# Side chains at the interface of a minibinder and an anti-anti-sigma factor

The target is an anti-anti-sigma factor from Nonomuraea.

Target sequence: MNTTPAPAPVIAAAVEPPEIAPSPITAADRLLRITPLADRAGLRIEGELDCSTLPTLRRALASMTGGAAAGRYCVDLSGLAFIDTGCLRVLVSAAAAVHEGGGDQVLTLRSAIPQVRRLLELTGWHRTPGLHLQASARPG

Starting minibinder: SQKMKDVVFFLSNMKNEELKEEIRQGKSPYSPEFVELLKEFLKQPPAGTSKETIENGRLIVKQNQ

Here is the predicted structure of the unmutated complex.
């Protein structure tokens, strides 16, 4: 409001009110929304991650980790409706890359739906250095 | 079984070109347990499984033998 942490950024958003536009809309359609978390370094992902939205995911992850190093990053998946295997690999690779940037750095996937958790366990990807899975239990 | 359903989902939602690139880069290896499940999948793929899905399974097994 008076002191927005991010001034109304120049976002190539689809149709948003002219006031504070909180979310960018992907170039393809309205299947994906990625927004910064308000309370920590991280992203909230809503909608679908597939080959058409993968470039948006890659850019958001690069932006999240390219600024001042936070050491701990959170990707909130509570709004994720679908993820294909390629996008899942990209999330896992982002965690590995964060870990390589500093031994204690982690990327937490929060509120992963059961299918995502099963796939990570099935492949062994849950053991990727730097990847942490957290249930949806919020601080409190 | 749920594990076999998850195998089918994993393979069918993976583009063949992206898998080949992952193999070239050697990223995010697959657990031995997963490779064994893929071998079982390849022995008797469910009816209607696309050729691309089967090929993805073959590529992973070949890389991890």
């Amino acid at each position: 409001m008076n002191t927005t942490p991010a001034p109304a950024p120049v976002i190539a958003a689809a149709v948003e009110p002219p006031e504070i536009a909180p979310s960018p809309i992907t170039a393809a359609d309205r299947l994906l929304r990625i927004t910064p978390l308000a309370d920590r370094a991280g992203l909230r992902i809503e909608g679908e991650l597939d080959c058409s939205t993968l470039p948006t995911l890659r850019r958001a992850l690069a932006s999240m980790t390219g600024g001042a190093a936070a050491g701990r990053y959170c990707v909130d998946l509570s709004g994720l409706a679908f993820i294909d295997t390629g996008c899942l690999r990209v999330l896992v690779s982002a965690a590995a890359a964060v870990h390589e940037g500093g031994g204690d750095q982690v990327l937490t996937l929060r509120s992963a739906i059961p299918q995502v958790r099963r796939l990570l366990e099935l492949t062994g990807w849950h053991r990727t250095p730097g990847l942490h899975l957290q249930a949806s239990a919020r601080p409190g | 079984s749920q594990k076999m359903k998850d195998v089918v989902f994993f393979l069918s939602n993976m583009k063949n070109e992206e898998l080949k690139e992952e193999i070239r880069q050697g990223k995010s290896p697959y657990s031995p347990e997963f490779v064994e499940l893929l071998k079982e999948f390849l022995k008797q793929p469910p009816a209607g499984t696309s050729k691309e899905t089967i090929e993805n399974g073959r590529l992973i097994v070949k890389q991890n033998q």

All structures and binding effects described here come from computer modelling, not from measurement.

## The first helix and the loop before the third

The first variant makes the replacements F9H and Y30N in the binder, and is predicted to bind far worse than the starting design. F9, in the first helix, rests against the target's F82, Q115 and L119, while Y30, in a loop, lies on T123 and W125 and hydrogen-bonds to R89. Smaller, more polar side chains probably cover these surfaces poorly. The model cannot place the variant reliably, and the two effects cannot be separated.

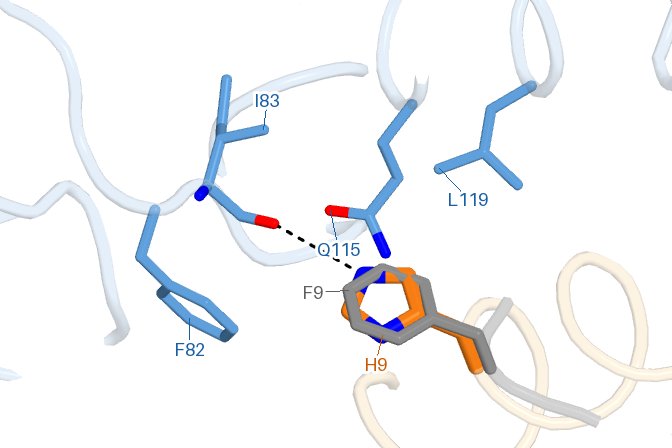
F9H beside target residues F82, I83, Q115 and L119, with the old side chain gray, the new one orange and the target's residues blue. These views use one predicted model apiece and draw its polar contacts as dashes; only those that persist from model to model count as bonds in the text.

With S28V, predicted binding is essentially unchanged from the parent sequence, meaning the best design so far. The binder's serine hydrogen-bonds to the target's R89 and touches W125. Valine gives up R89, keeps W125 and reaches V92 and S93, which looks like an even trade of polar for nonpolar contact.

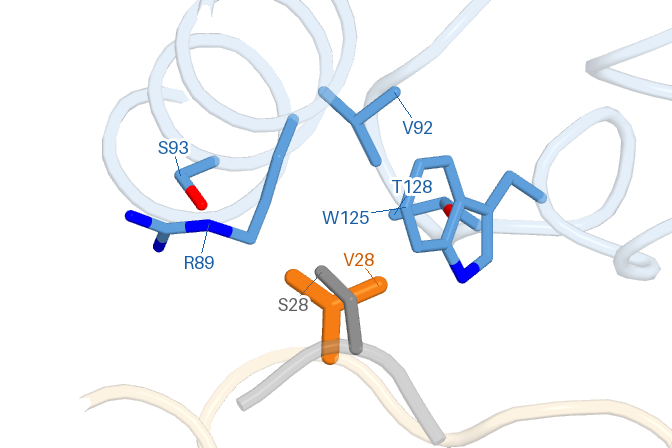
S28V with the target's R89, V92, S93, W125 and T128.

Pairing Q2D with N13Q, both in the first helix, puts the binder far behind in the prediction. Q2 leans on the target's R118, whereas aspartate finds no lasting partner. Glutamine at 13 touches F82 and D84 but lacks the asparagine residue's hydrogen bonds with T85, and the binder's M14 and L37 also lose contact. The damage cannot be assigned to either replacement alone.

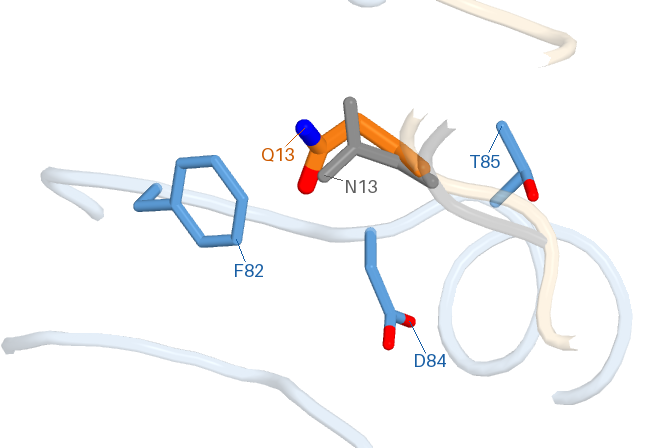
N13Q with the target's F82, D84 and T85.

Y30F is predicted to bind better, and it becomes the parent sequence. Removing the hydroxyl costs the hydrogen bond to the target's R89, but the ring stays on T123 and W125. Elsewhere, the binder's E18 gains a salt bridge with R58, N13 reaches F82 and N16 reaches G86, while K15 leaves C51. The plain ring may let the whole binder settle a little differently.

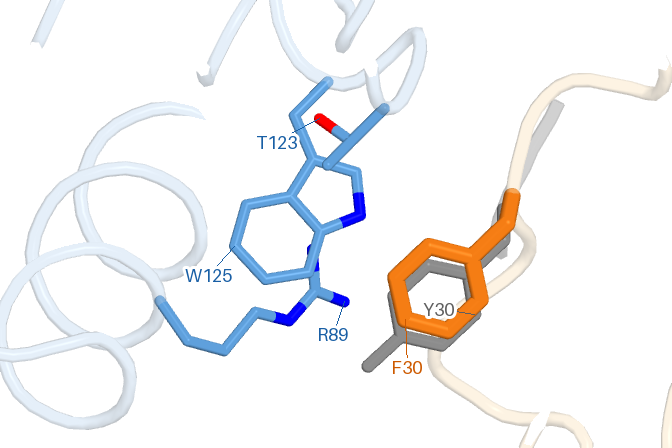
Y30F with the target's R89, T123 and W125.

## Around the target's T85 and W125

Predicted binding is reduced by F10Y together with L19F. In the first helix, tyrosine keeps F10's contacts with the target's T85, L119, T123 and W125. In the second, L19 lies against T85, G86 and R89, whereas phenylalanine trades T85 and G86 for W125. Both side chains grow, so crowding is possible, though neither is singled out.

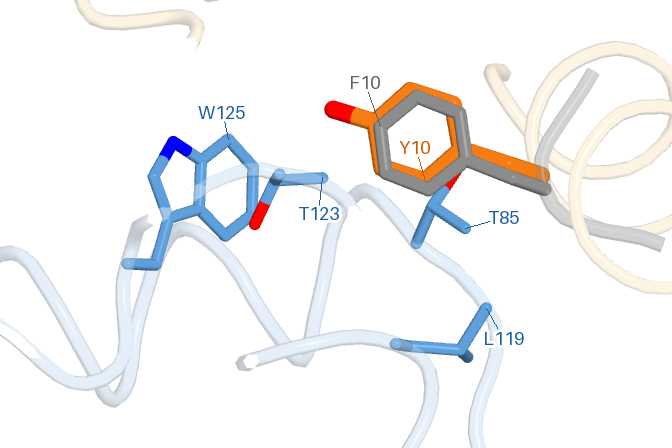
F10Y, from the variant that also has L19F, with the target's T85, L119, T123 and W125.

A variant combining F10Y with E18D comes out far behind in the prediction. Here tyrosine touches only T85 and W125 on the target, losing L119, T123 and the backbone hydrogen bond to T85. The shorter acid at 18 loses its salt bridge with R58, and the binder's N13, N16 and L19 give up contacts too, suggesting a wider shift.

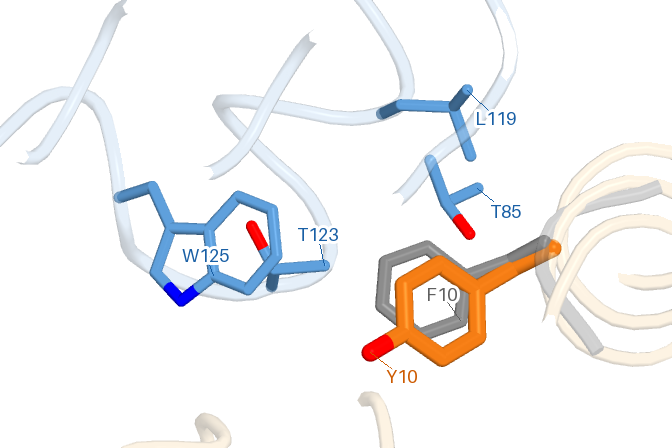
F10Y, from the variant that also has E18D, with the target's T85, L119, T123 and W125.

S28I is predicted to bind much worse. In this parent sequence, serine only grazes the target's R89 and W125. Isoleucine sits against both, but the binder's F10 loses L119. Perhaps the loop, in its present form, cannot take the extra bulk without disturbing the packing nearby.

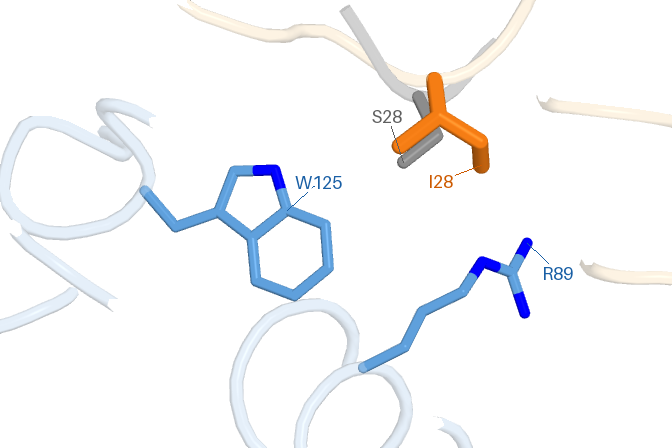
S28I with the target's R89 and W125.

F10Y on its own sharply reduces predicted binding. The ring still meets the target's T85, L119, T123 and W125, although the backbone hydrogen bond to T85 is gone. A plausible reading is that this largely nonpolar site has no good place for a hydroxyl, which would fit the poorer predictions for both earlier tyrosine variants.

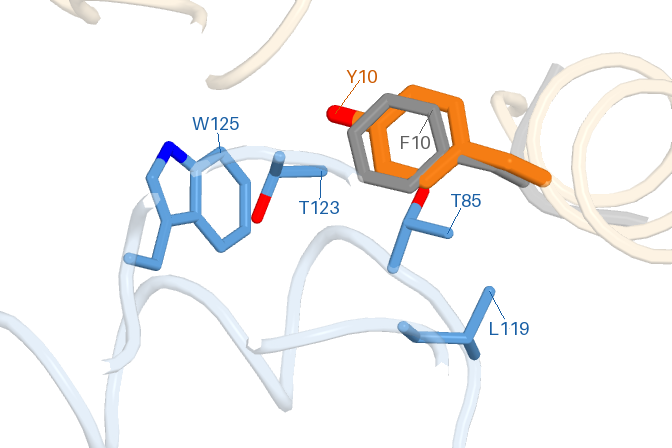
F10Y alone, with the target's T85, L119, T123 and W125.

## The two ends of the first helix

Taken alone, Q2D leaves predicted binding about where it was. Glutamine's contact with the target's R118 disappears, and aspartate forms no stable pairing despite its complementary charge. This contact at the tip of the helix seems to contribute little.

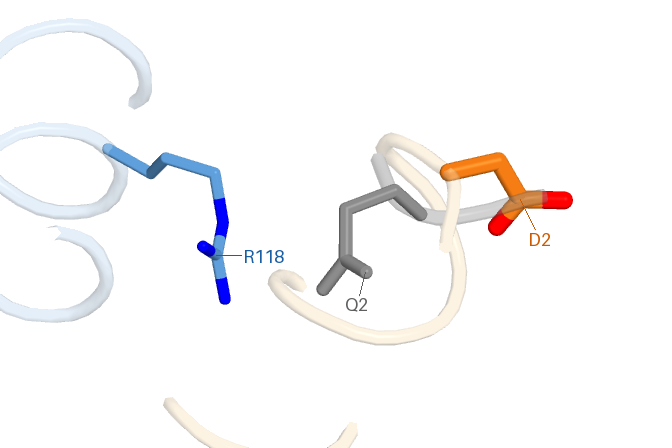
Q2D with the target's R118.

N13Q by itself also makes no real difference to the prediction. Glutamine stays against the target's F82 and D84 but loses the hydrogen bonds with T85. Each half of the Q2D and N13Q pair is therefore tolerated here, so their earlier loss may reflect the combination, or the Y30 background in which it was tried.

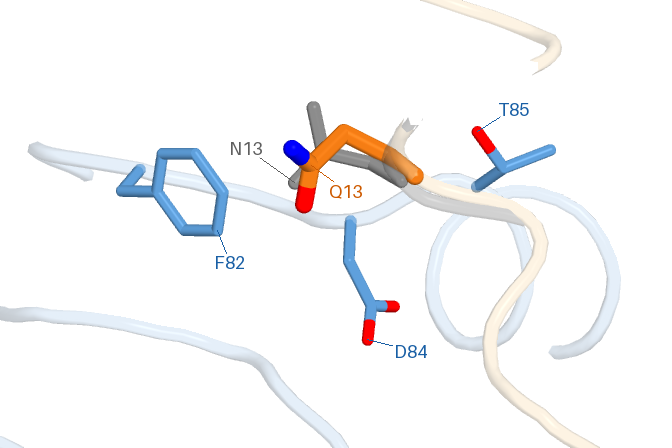
N13Q alone, with the target's F82, D84 and T85.

## The loop over W125 and the contact with R58

With S28V and P29E together, predicted binding is improved, and both are carried into the new parent sequence. Valine rests on the target's R89 and W125, which serine only brushed. Glutamate keeps proline's backbone hydrogen bond to W125 and adds no contact, though removing the proline ring may free the loop to seat the valine. S28V was neutral in an earlier background and P29E is not tested alone, so the credit belongs to the pair.

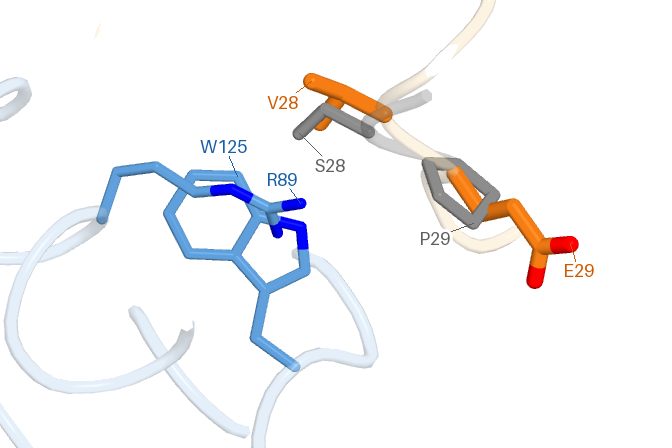
S28V and P29E with the target's R89 and W125.

V28I scarcely moves predicted binding, and valine stays. Isoleucine covers the same target residues, R89 and W125, while the binder's N16 slips off G86. The contrast with the large predicted loss for S28I suggests that the loop accepts more bulk once position 29 is glutamate instead of proline.

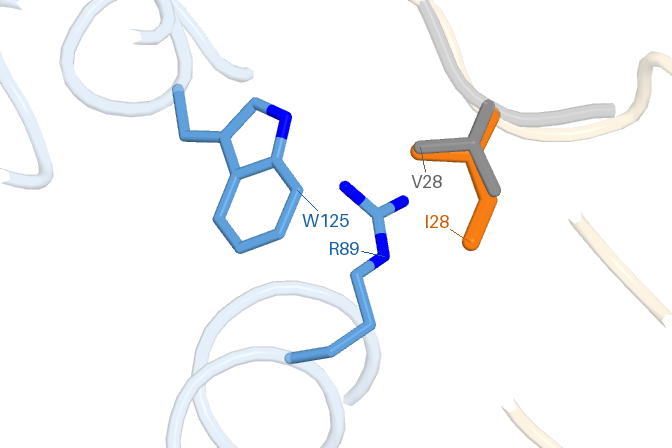
V28I with the target's R89 and W125.

Shortening the acid in the second helix with E18D gives a variant level with the parent sequence in the prediction. This time aspartate keeps the salt bridge to the target's R58. Either length can evidently reach, which points toward tyrosine as the main problem in the earlier pairing with F10Y.

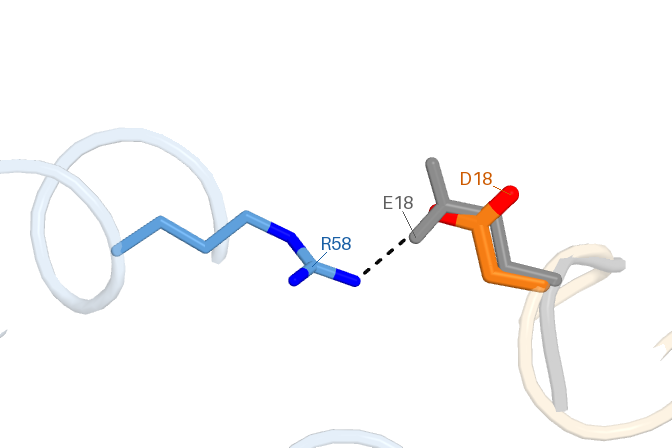
E18D with the target's R58.

## The face of the first helix

The combination of V7N and F10Y is predicted to bind far worse. The binder's V7 makes only glancing contact with the target's L122, while F10 sits among T85, L119, T123 and W125. No dependable bound structure emerges for the variant. F10Y could account for the loss by itself, so little can be concluded about asparagine at 7.

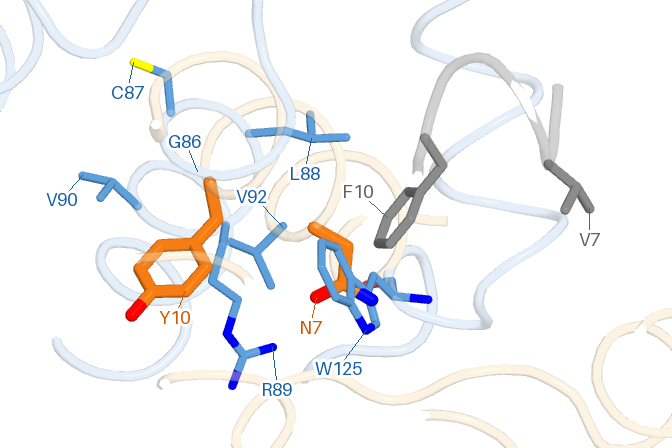
V7N and F10Y, overlaid on the parent sequence's pose, with the target's G86, C87, L88, R89, V90, V92 and W125.

Tried on the current parent sequence, N13Q again leaves predicted binding unchanged. Glutamine touches the target's F82 and D84, and now preserves the hydrogen bonds with T85 as well. These use the binder's backbone, so either amide can support them, and the two single variants suggest that losing them need not be costly.

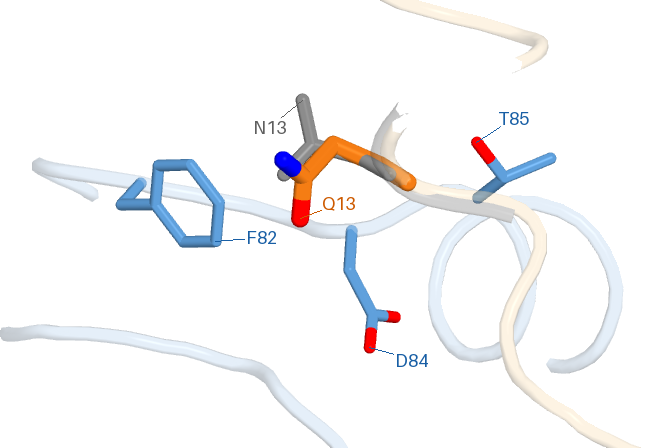
N13Q in the V28 and E29 background, with the target's F82, D84 and T85.

## Along the target's R118, L122 and T123

S31K with E33D comes out about even in the prediction. In the binder's loop, S31 hydrogen-bonds to the backbone of the target's L122. Lysine bonds to the backbone of E121 instead, touches G124 and keeps the main-chain link to T123. In the third helix, D33 lacks glutamate's contact with L122, and L37 loses that contact too. The gains and losses may cancel, or may all be minor.

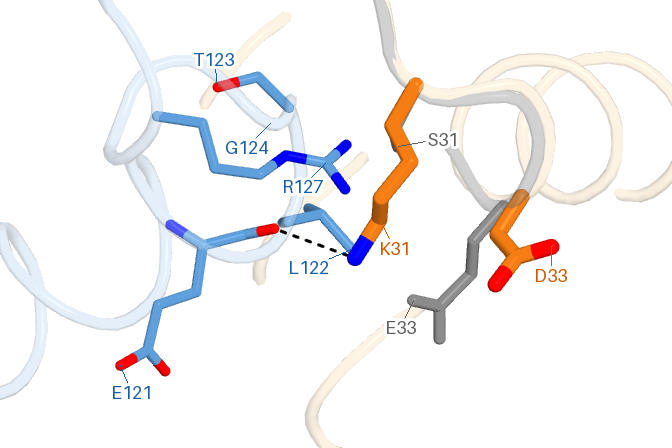
S31K and E33D with the target's E121, L122, T123, G124 and R127.

For F30L, predicted binding falls steeply. Leucine still touches the target's T123 and W125, and the only contact lost is between the binder's N13 and F82, which hardly explains so large a drop. A flat aromatic ring probably fits against the tryptophan more closely than a branched side chain does.

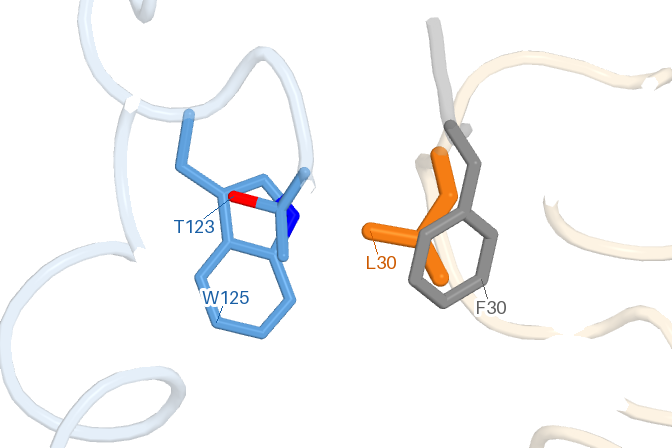
F30L with the target's T123 and W125.

A variant carrying D6N and E18L is predicted to bind much worse. The binder's D6 forms a salt bridge with the target's R118 and touches L119, while E18 pairs with R58. Both negative charges are removed, and the model finds no convincing way to seat the binder. Lost charge pairing is a likely cause, but the share of each site is unknown.

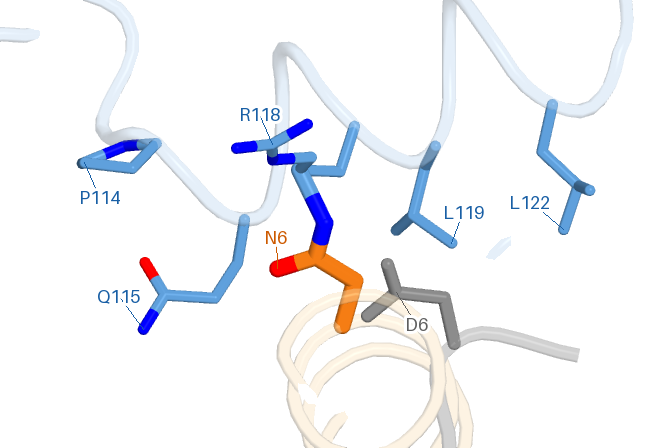
D6N with the target's P114, Q115, R118, L119 and L122.

D6T with F34M lands far behind in the prediction. Threonine cannot form D6's salt bridge with the target's R118, and flexible methionine replaces the third-helix ring that lies on L122 and T123. The variant's position on the target is too uncertain to read contacts from, and either replacement could be responsible.

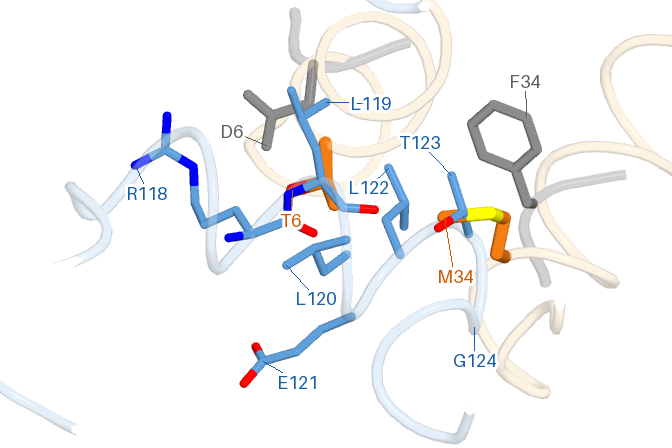
D6T and F34M, overlaid on the parent sequence's pose, with the target's R118, L119, L120, E121, L122, T123 and G124.

## What this target wants from a binder

The best design carries S28V, P29E and Y30F, all in one loop. It has a confidently modelled interface and is predicted to bind far better than the starting design.

Final sequence: SQKMKDVVFFLSNMKNEELKEEIRQGKVEFSPEFVELLKEFLKQPPAGTSKETIENGRLIVKQNQ

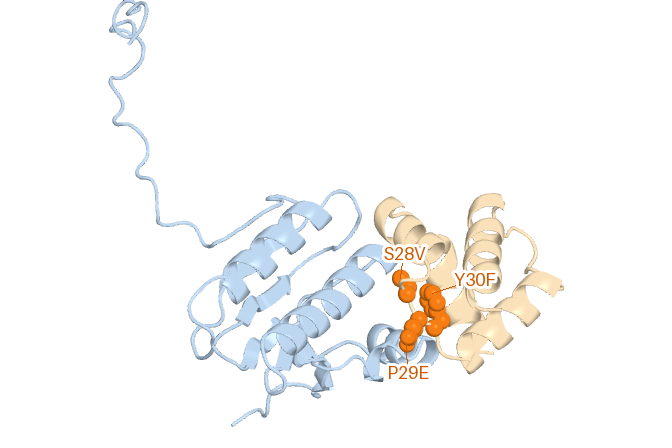
The final complex, with the target pale blue, the binder pale orange and the side chains that differ from the start as orange spheres.

Most clearly, the predictions favor phenylalanine at binder positions 10 and 30, both against the target's T123 and W125. Tyrosine does worse at either position, and so does leucine at 30. Beside them, the predictions favor valine or isoleucine at 28, lying on R89 and W125, together with glutamate at 29. Isoleucine at 28 is best avoided while proline remains at 29.

The rest of the modelled interface relies on the binder's F9 against F82 and L119, L19 against T85 and R89, and F34 against L122 and T123. Acids at 6 and 18 meet the target's R118 and R58, and either glutamate or aspartate serves at 18. Variants that replace those nonpolar residues or remove those charges all come out behind in the prediction. Each involves a second replacement, so keeping these residues is prudent, though their individual importance is untested.

Binder positions 2, 13, 31 and 33 look more permissive, accepting the polar alternatives tried, although changing 2 and 13 together in the starting design carries a large predicted cost. Overall, the predictions favor plain aromatic rings around the target's W125 and L119, with acidic side chains facing R58 and R118.